The site on SAP18, a histone deacetylase complex subunit, poses a problem of mixed chemistry. One loop presents an arginine, a leucine and a glutamate in close succession, with more charged groups on a nearby helix. A binder has to cover nonpolar surface while finding partners for charges of both signs.

Target sequence: MGPPLDPPDRLRSGVVAVVKEPAIDREKVCPLLLRVFPRLGAHHQLEDFARRGDEPKDEVQIYTWMDATLRELCDLVKEVQPAARRPMARLSFAFVYPDRRGKNVMRQVGLVHSTRLGEDDSKSLKQLNFQTGDFLSVAIY

Starting nanobody: DVQLQASGGGSVQAGGSLRLSCVASQNIPIFKLAGWYRQVPGSQRERVALIYLERTDYAGSVEGRFTISRDNAKNSIYLQMNNLKPEDSAVYYCRAMSGGSYWGQGTQVTVSS

All structures and binding outcomes here are predicted, not measured. Numbering is sequential along each chain, with no antibody scheme. Target residues are marked as such, and all others belong to the binder.

In the starting model, Tyr37, Arg47 and Arg95 make polar contacts with target Glu119, and Leu33 lies against it. CDR2 gathers around target Leu117.

## Step 1: Q26Y and R55F

Q26Y in CDR1 and R55F in CDR2 together come out far behind the starting design in the prediction. Gln26 has no lasting target contact. Arg55 forms a salt bridge with target Asp75 and rests on target Leu117, though it sits near the like charge of target Arg71. Phenylalanine removes both the repulsion and the bridge, and the variant cannot be placed reliably. The lost bridge is a plausible cause, but Q26Y may contribute.

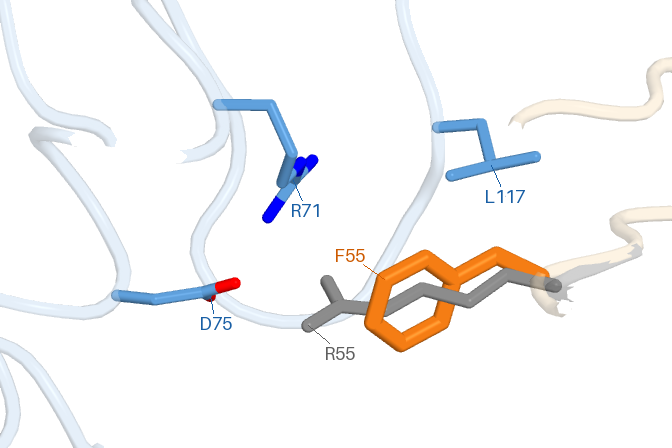
R55F laid onto the earlier pose, with the old side chain gray, the new one orange, and target Arg71, Asp75 and Leu117 blue. These views use one predicted model apiece and draw its polar contacts as dashes; the text counts only contacts that most of the models share.

## Step 2: L50Y and Y58F

The CDR2 pair L50Y and Y58F is predicted to weaken binding greatly. Leu50 lies against target Leu117 and Gly118, while Tyr58 hydrogen-bonds through its backbone to target Arg116. The variant has no dependable pose. Phenylalanine could keep a backbone bond, so crowding by the larger Tyr50 is the likelier suspect, although neither mutation is tested alone.

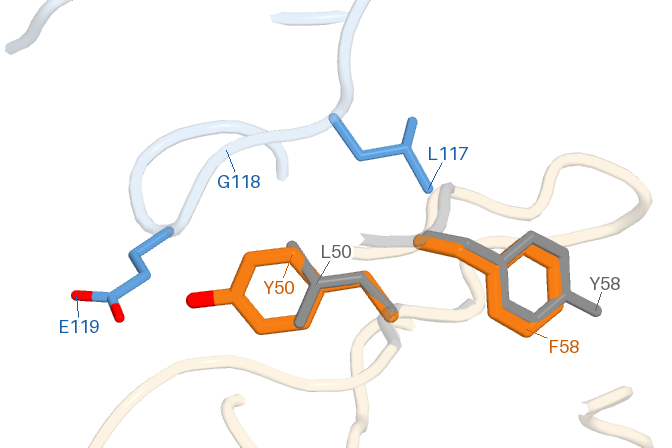
L50Y and Y58F laid onto the earlier pose, beside target Leu117, Gly118 and Glu119.

## Step 3: K32R

With K32R in CDR1, the modelled interaction gets much weaker. Lys32 only grazes target Thr69, and arginine keeps its charge, yet the prediction no longer settles on a binding arrangement. The contacts do not explain so large a loss.

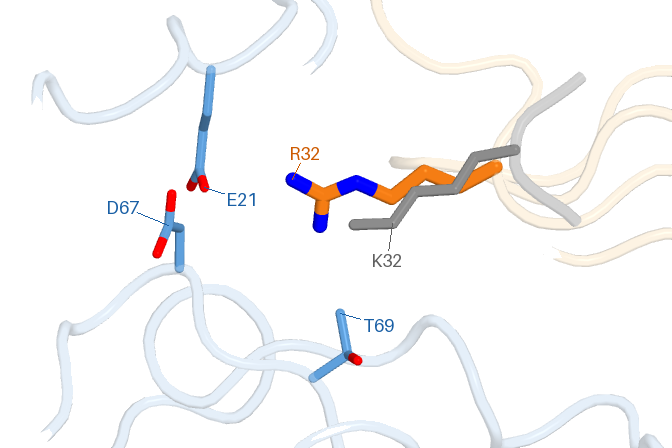
K32R with target Glu21, Asp67 and Thr69.

## Step 4: D57Y

D57Y in CDR2 scores far below the starting design, which remains the running best. Asp57 nestles against target Arg116 and Leu117, forming a salt bridge with the first and a hydrogen bond to the backbone of the second. Tyrosine yields no trustworthy pose, probably because a bulky neutral ring cannot stand in for a compact carboxylate.

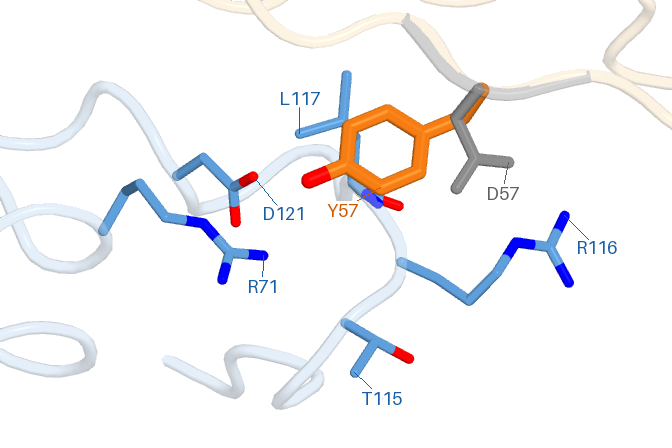
D57Y laid onto the earlier pose, near target Thr115, Arg116 and Leu117.

## Step 5: P29S and S98Y

P29S in CDR1 and S98Y in CDR3 come out ahead in the prediction, and both are carried forward. Position 29 makes no stable target contact before or after. Ser98 only brushes target Ser122, whereas Tyr98 lies against target Gln127 and bonds to it through its own backbone. The binder shifts, bringing Tyr52 against target Asp121, while Met97 loses its packing with target Glu119 and its backbone bond to target Ser122. The new contacts may outweigh the old, but the credit belongs to the pair.

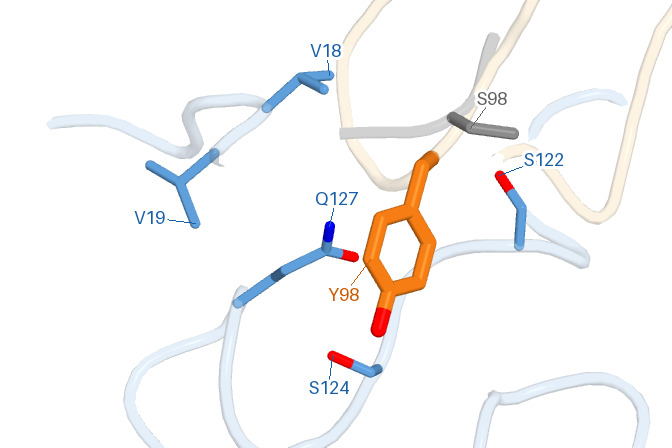
S98Y with target Val18, Ser122, Ser124 and Gln127.

## Step 6: I28L

I28L in CDR1 is predicted to strengthen binding and joins the running best. Neither isomer has a persistent target contact, so the contacts leave the gain unexplained. An effect on the shape of CDR1 is one possibility.

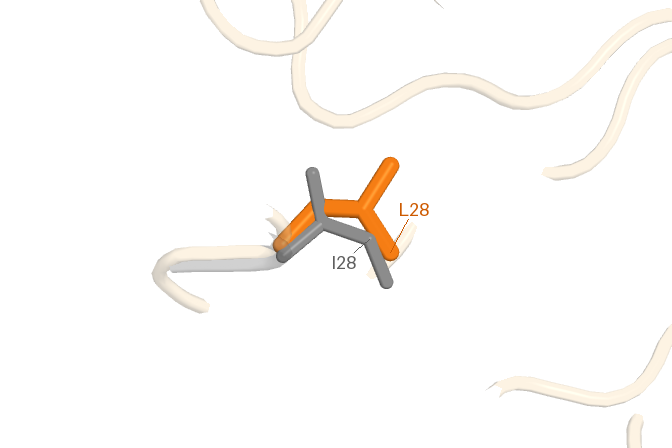
I28L, with no target residue close enough to draw.

## Step 7: F31I and Y52F

Combining F31I in CDR1 with Y52F in CDR2 is predicted to be very harmful. Phe31 touches target Val18, a contact that isoleucine does not maintain. Phe52 still packs among its target neighbours but lacks the hydroxyl that bonds to target Thr69. As the binder moves, Arg47 loses a hydrogen bond to the backbone of target Leu117, and Tyr98 lets go of target Gln127. Either mutation could lie behind these wider losses.

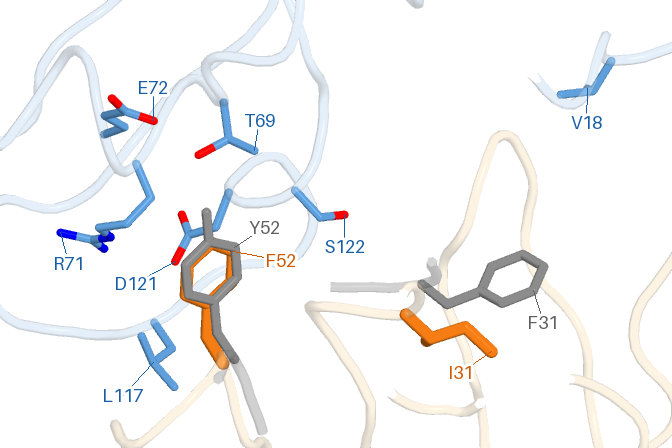
Y52F and F31I with target Val18, Thr69, Arg71 and Leu117.

## Step 8: L33Y and G99I

L33Y in CDR1 with G99I in CDR3 scores far below the running best. Leu33 fits against target Glu119 and Ser122, and the Gly99 backbone hydrogen-bonds to target Ser122 and Gln127. Both mutations add bulk where the chains approach closely, which may be why no convincing complex emerges.

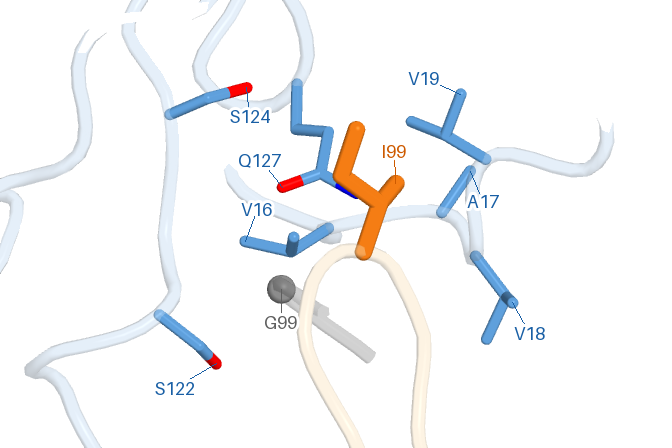
G99I laid onto the earlier pose, near target Val18, Ser122 and Gln127.

## Step 9: Y52F and M97L

When Y52F in CDR2 is paired with M97L in CDR3, the modelled interaction gets much weaker. Tyr52 bonds to target Thr69, while Met97 now only skims target Ser122. The variant's placement is too uncertain to read new contacts. A second loss involving Y52F suggests that the hydroxyl matters, but each comes with another mutation.

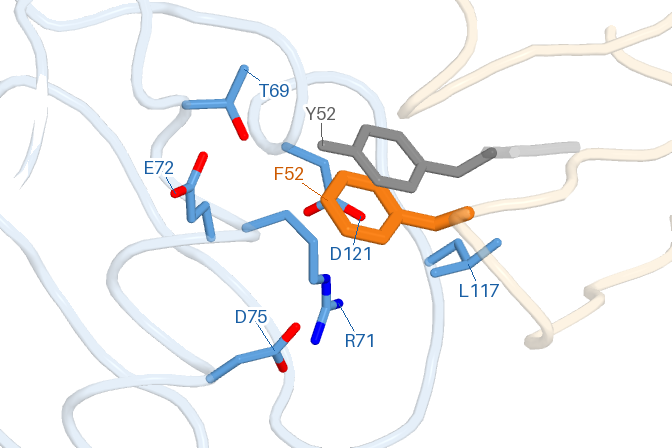
Y52F with target Thr69, Arg71, Leu117 and Asp121.

## Step 10: A34V and Y98N

A34V in CDR1 with Y98N in CDR3 scores above the running best and replaces it. Neither alanine nor valine at 34 holds a target contact. Asn98 keeps the backbone bond to target Gln127 but gives up tyrosine's packing with target Ser124 and Gln127 and its bond to the backbone of target Asp67.

In the shifted pose, Lys32 settles against target Thr69 and Arg95 against target Glu119, while Gly99 loses some backbone bonding. The gain may reflect this reseating, which either mutation could cause.

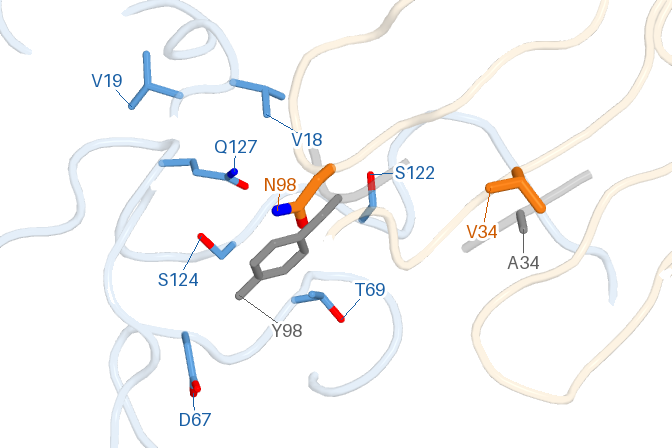
Y98N and A34V with target Asp67, Thr69, Ser124 and Gln127.

## Step 11: R95K

R95K in CDR3 is predicted to be harmless but no real gain, so arginine stays. Lysine keeps the salt bridge to target Glu119 and loses the packing against it, which Met97 picks up. Either positive side chain appears to serve here.

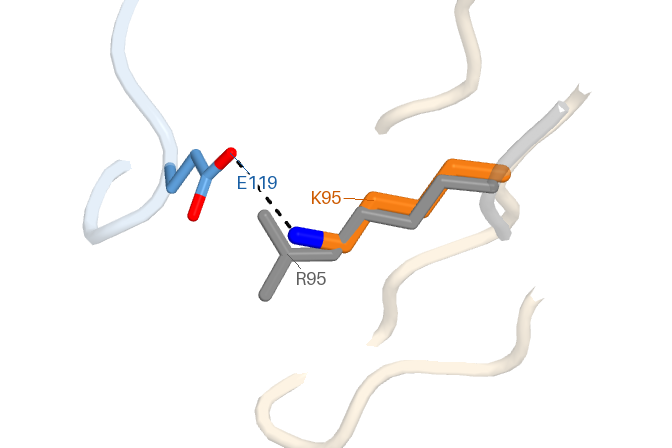
R95K with target Glu119.

## Step 12: T56W

T56W in CDR2 comes out behind in the prediction. Like threonine, tryptophan makes only glancing contact with target Leu117, so the large ring adds little. Elsewhere, Lys32 loses its packing with target Thr69, which may account for the decline.

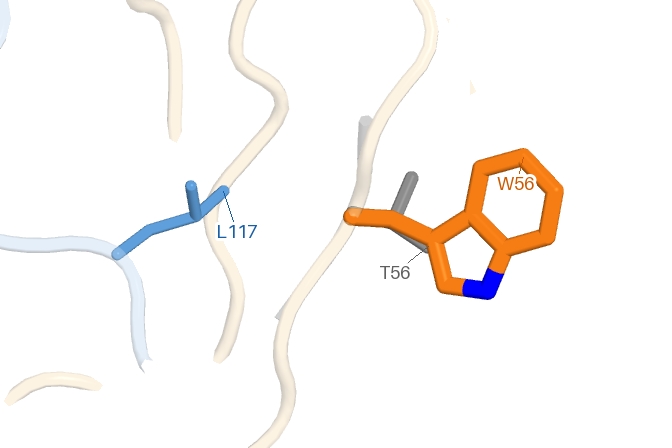
T56W with target Leu117.

## Step 13: L33Y

On its own, L33Y in CDR1 is predicted to weaken binding sharply. Leucine sits against target Glu119 and Ser122, and tyrosine leaves no reliable pose, plausibly because its ring is too large for the space. This mutation could be enough to explain step 8, leaving the effect of G99I unknown.

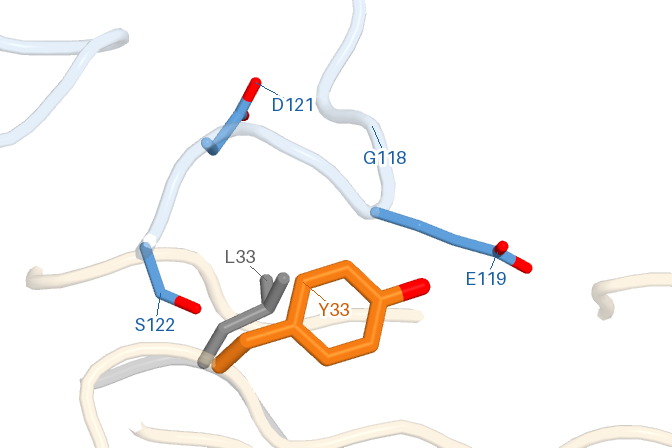
L33Y laid onto the earlier pose, beside target Gly118, Glu119, Asp121 and Ser122.

## Step 14: M97L and N98Y

The CDR3 mutations M97L and N98Y come out far behind in the prediction. Leu97, like methionine, scarcely reaches target Glu119 and Ser122. The pose changes, with Tyr98 bonding to target Glu21, position 98 losing its backbone bond to target Gln127, and Gly99 losing its own to target Ser122. Tyr98 is part of the gain in step 5, so the trouble may lie with Leu97 or with tyrosine in its new surroundings.

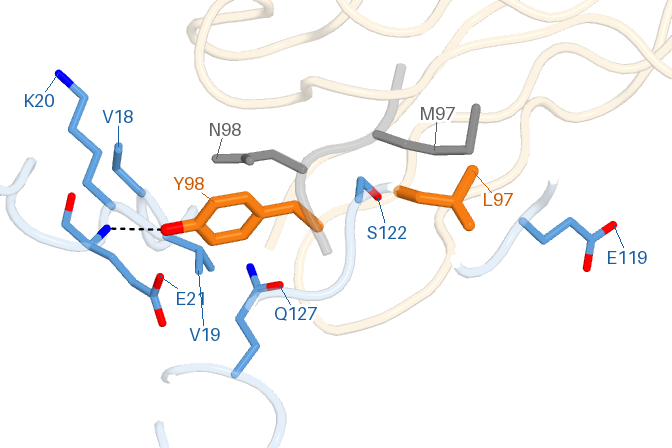
N98Y and M97L with target Glu21, Glu119, Ser122 and Gln127.

## Step 15: R95N

R95N in CDR3 makes the modelled interaction far weaker. Short, neutral asparagine cannot reproduce the salt bridge to target Glu119, and the binder finds no well-defined position. Since lysine is tolerated, the likely requirement is a positive charge on a long side chain.

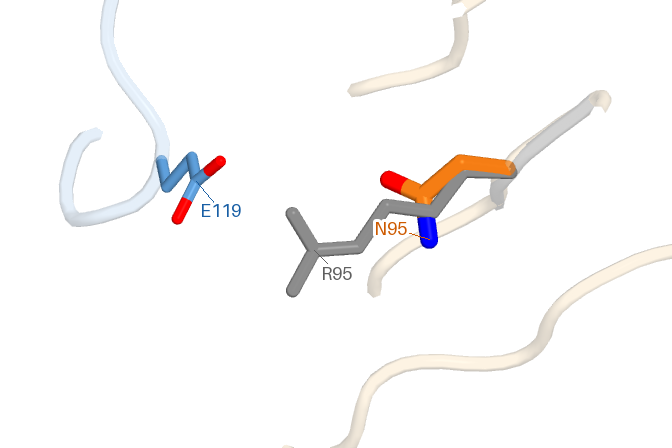
R95N laid onto the earlier pose, with target Glu119.

## Step 16: D57Q

D57Q in CDR2 scores far below the running best. Glutamine preserves the packing and the hydrogen bond to the backbone of target Leu117, but not the salt bridge to target Arg116. Three other contacts also go: Leu33 with target Ser122, Tyr37 with target Glu119, and Tyr58 with target Arg116. Taken with D57Y, this suggests that the negative charge helps seat the wider interface.

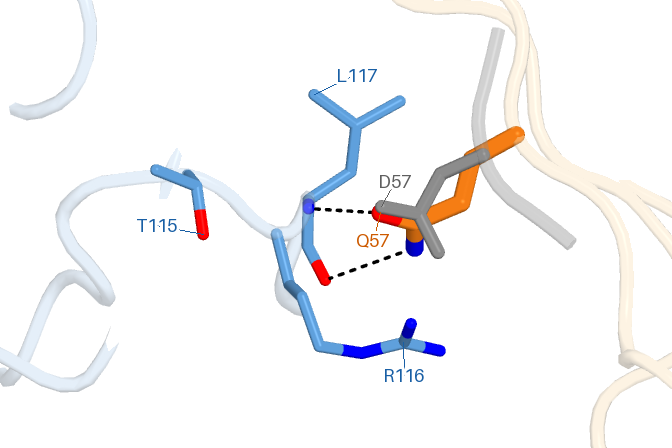
D57Q with target Thr115, Arg116 and Leu117.

## The resulting design

The overall best comes from step 10 and carries I28L, P29S, A34V and S98N. It comes out far ahead of the start in the prediction, although only Asn98 among these four steadily contacts the target.

Final sequence: DVQLQASGGGSVQAGGSLRLSCVASQNLSIFKLVGWYRQVPGSQRERVALIYLERTDYAGSVEGRFTISRDNAKNSIYLQMNNLKPEDSAVYYCRAMNGGSYWGQGTQVTVSS

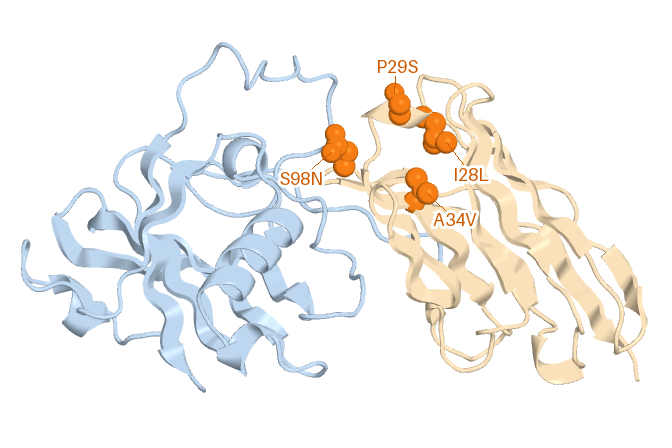
The final complex, with the target pale blue, the binder pale orange, and side chains that differ from the start as orange spheres.

## What this target wants

The predictions favor matching both charges on the target loop: aspartate at binder position 57 for target Arg116, and arginine or lysine at 95 for target Glu119. They also favor leucine over tyrosine at 33, beside that glutamate, to which Tyr37 adds a hydrogen bond.

Leu50, Tyr52 and Arg55 cover target Leu117, with the latter two also bonding to target Thr69 and Asp75, respectively. Keeping them is favored, though the evidence comes from paired mutations. Asn98 and Gly99 reach target Gln127 and Ser122 through their backbones, so loop shape may matter more there than side-chain packing.

The predictions argue against neutral replacements at 57 or 95 and against added aromatic bulk at 33, 56 and possibly 50. Even a conservative change at a light contact, such as K32R, can carry a large predicted cost, while modest CDR1 changes away from the interface, such as I28L, can help.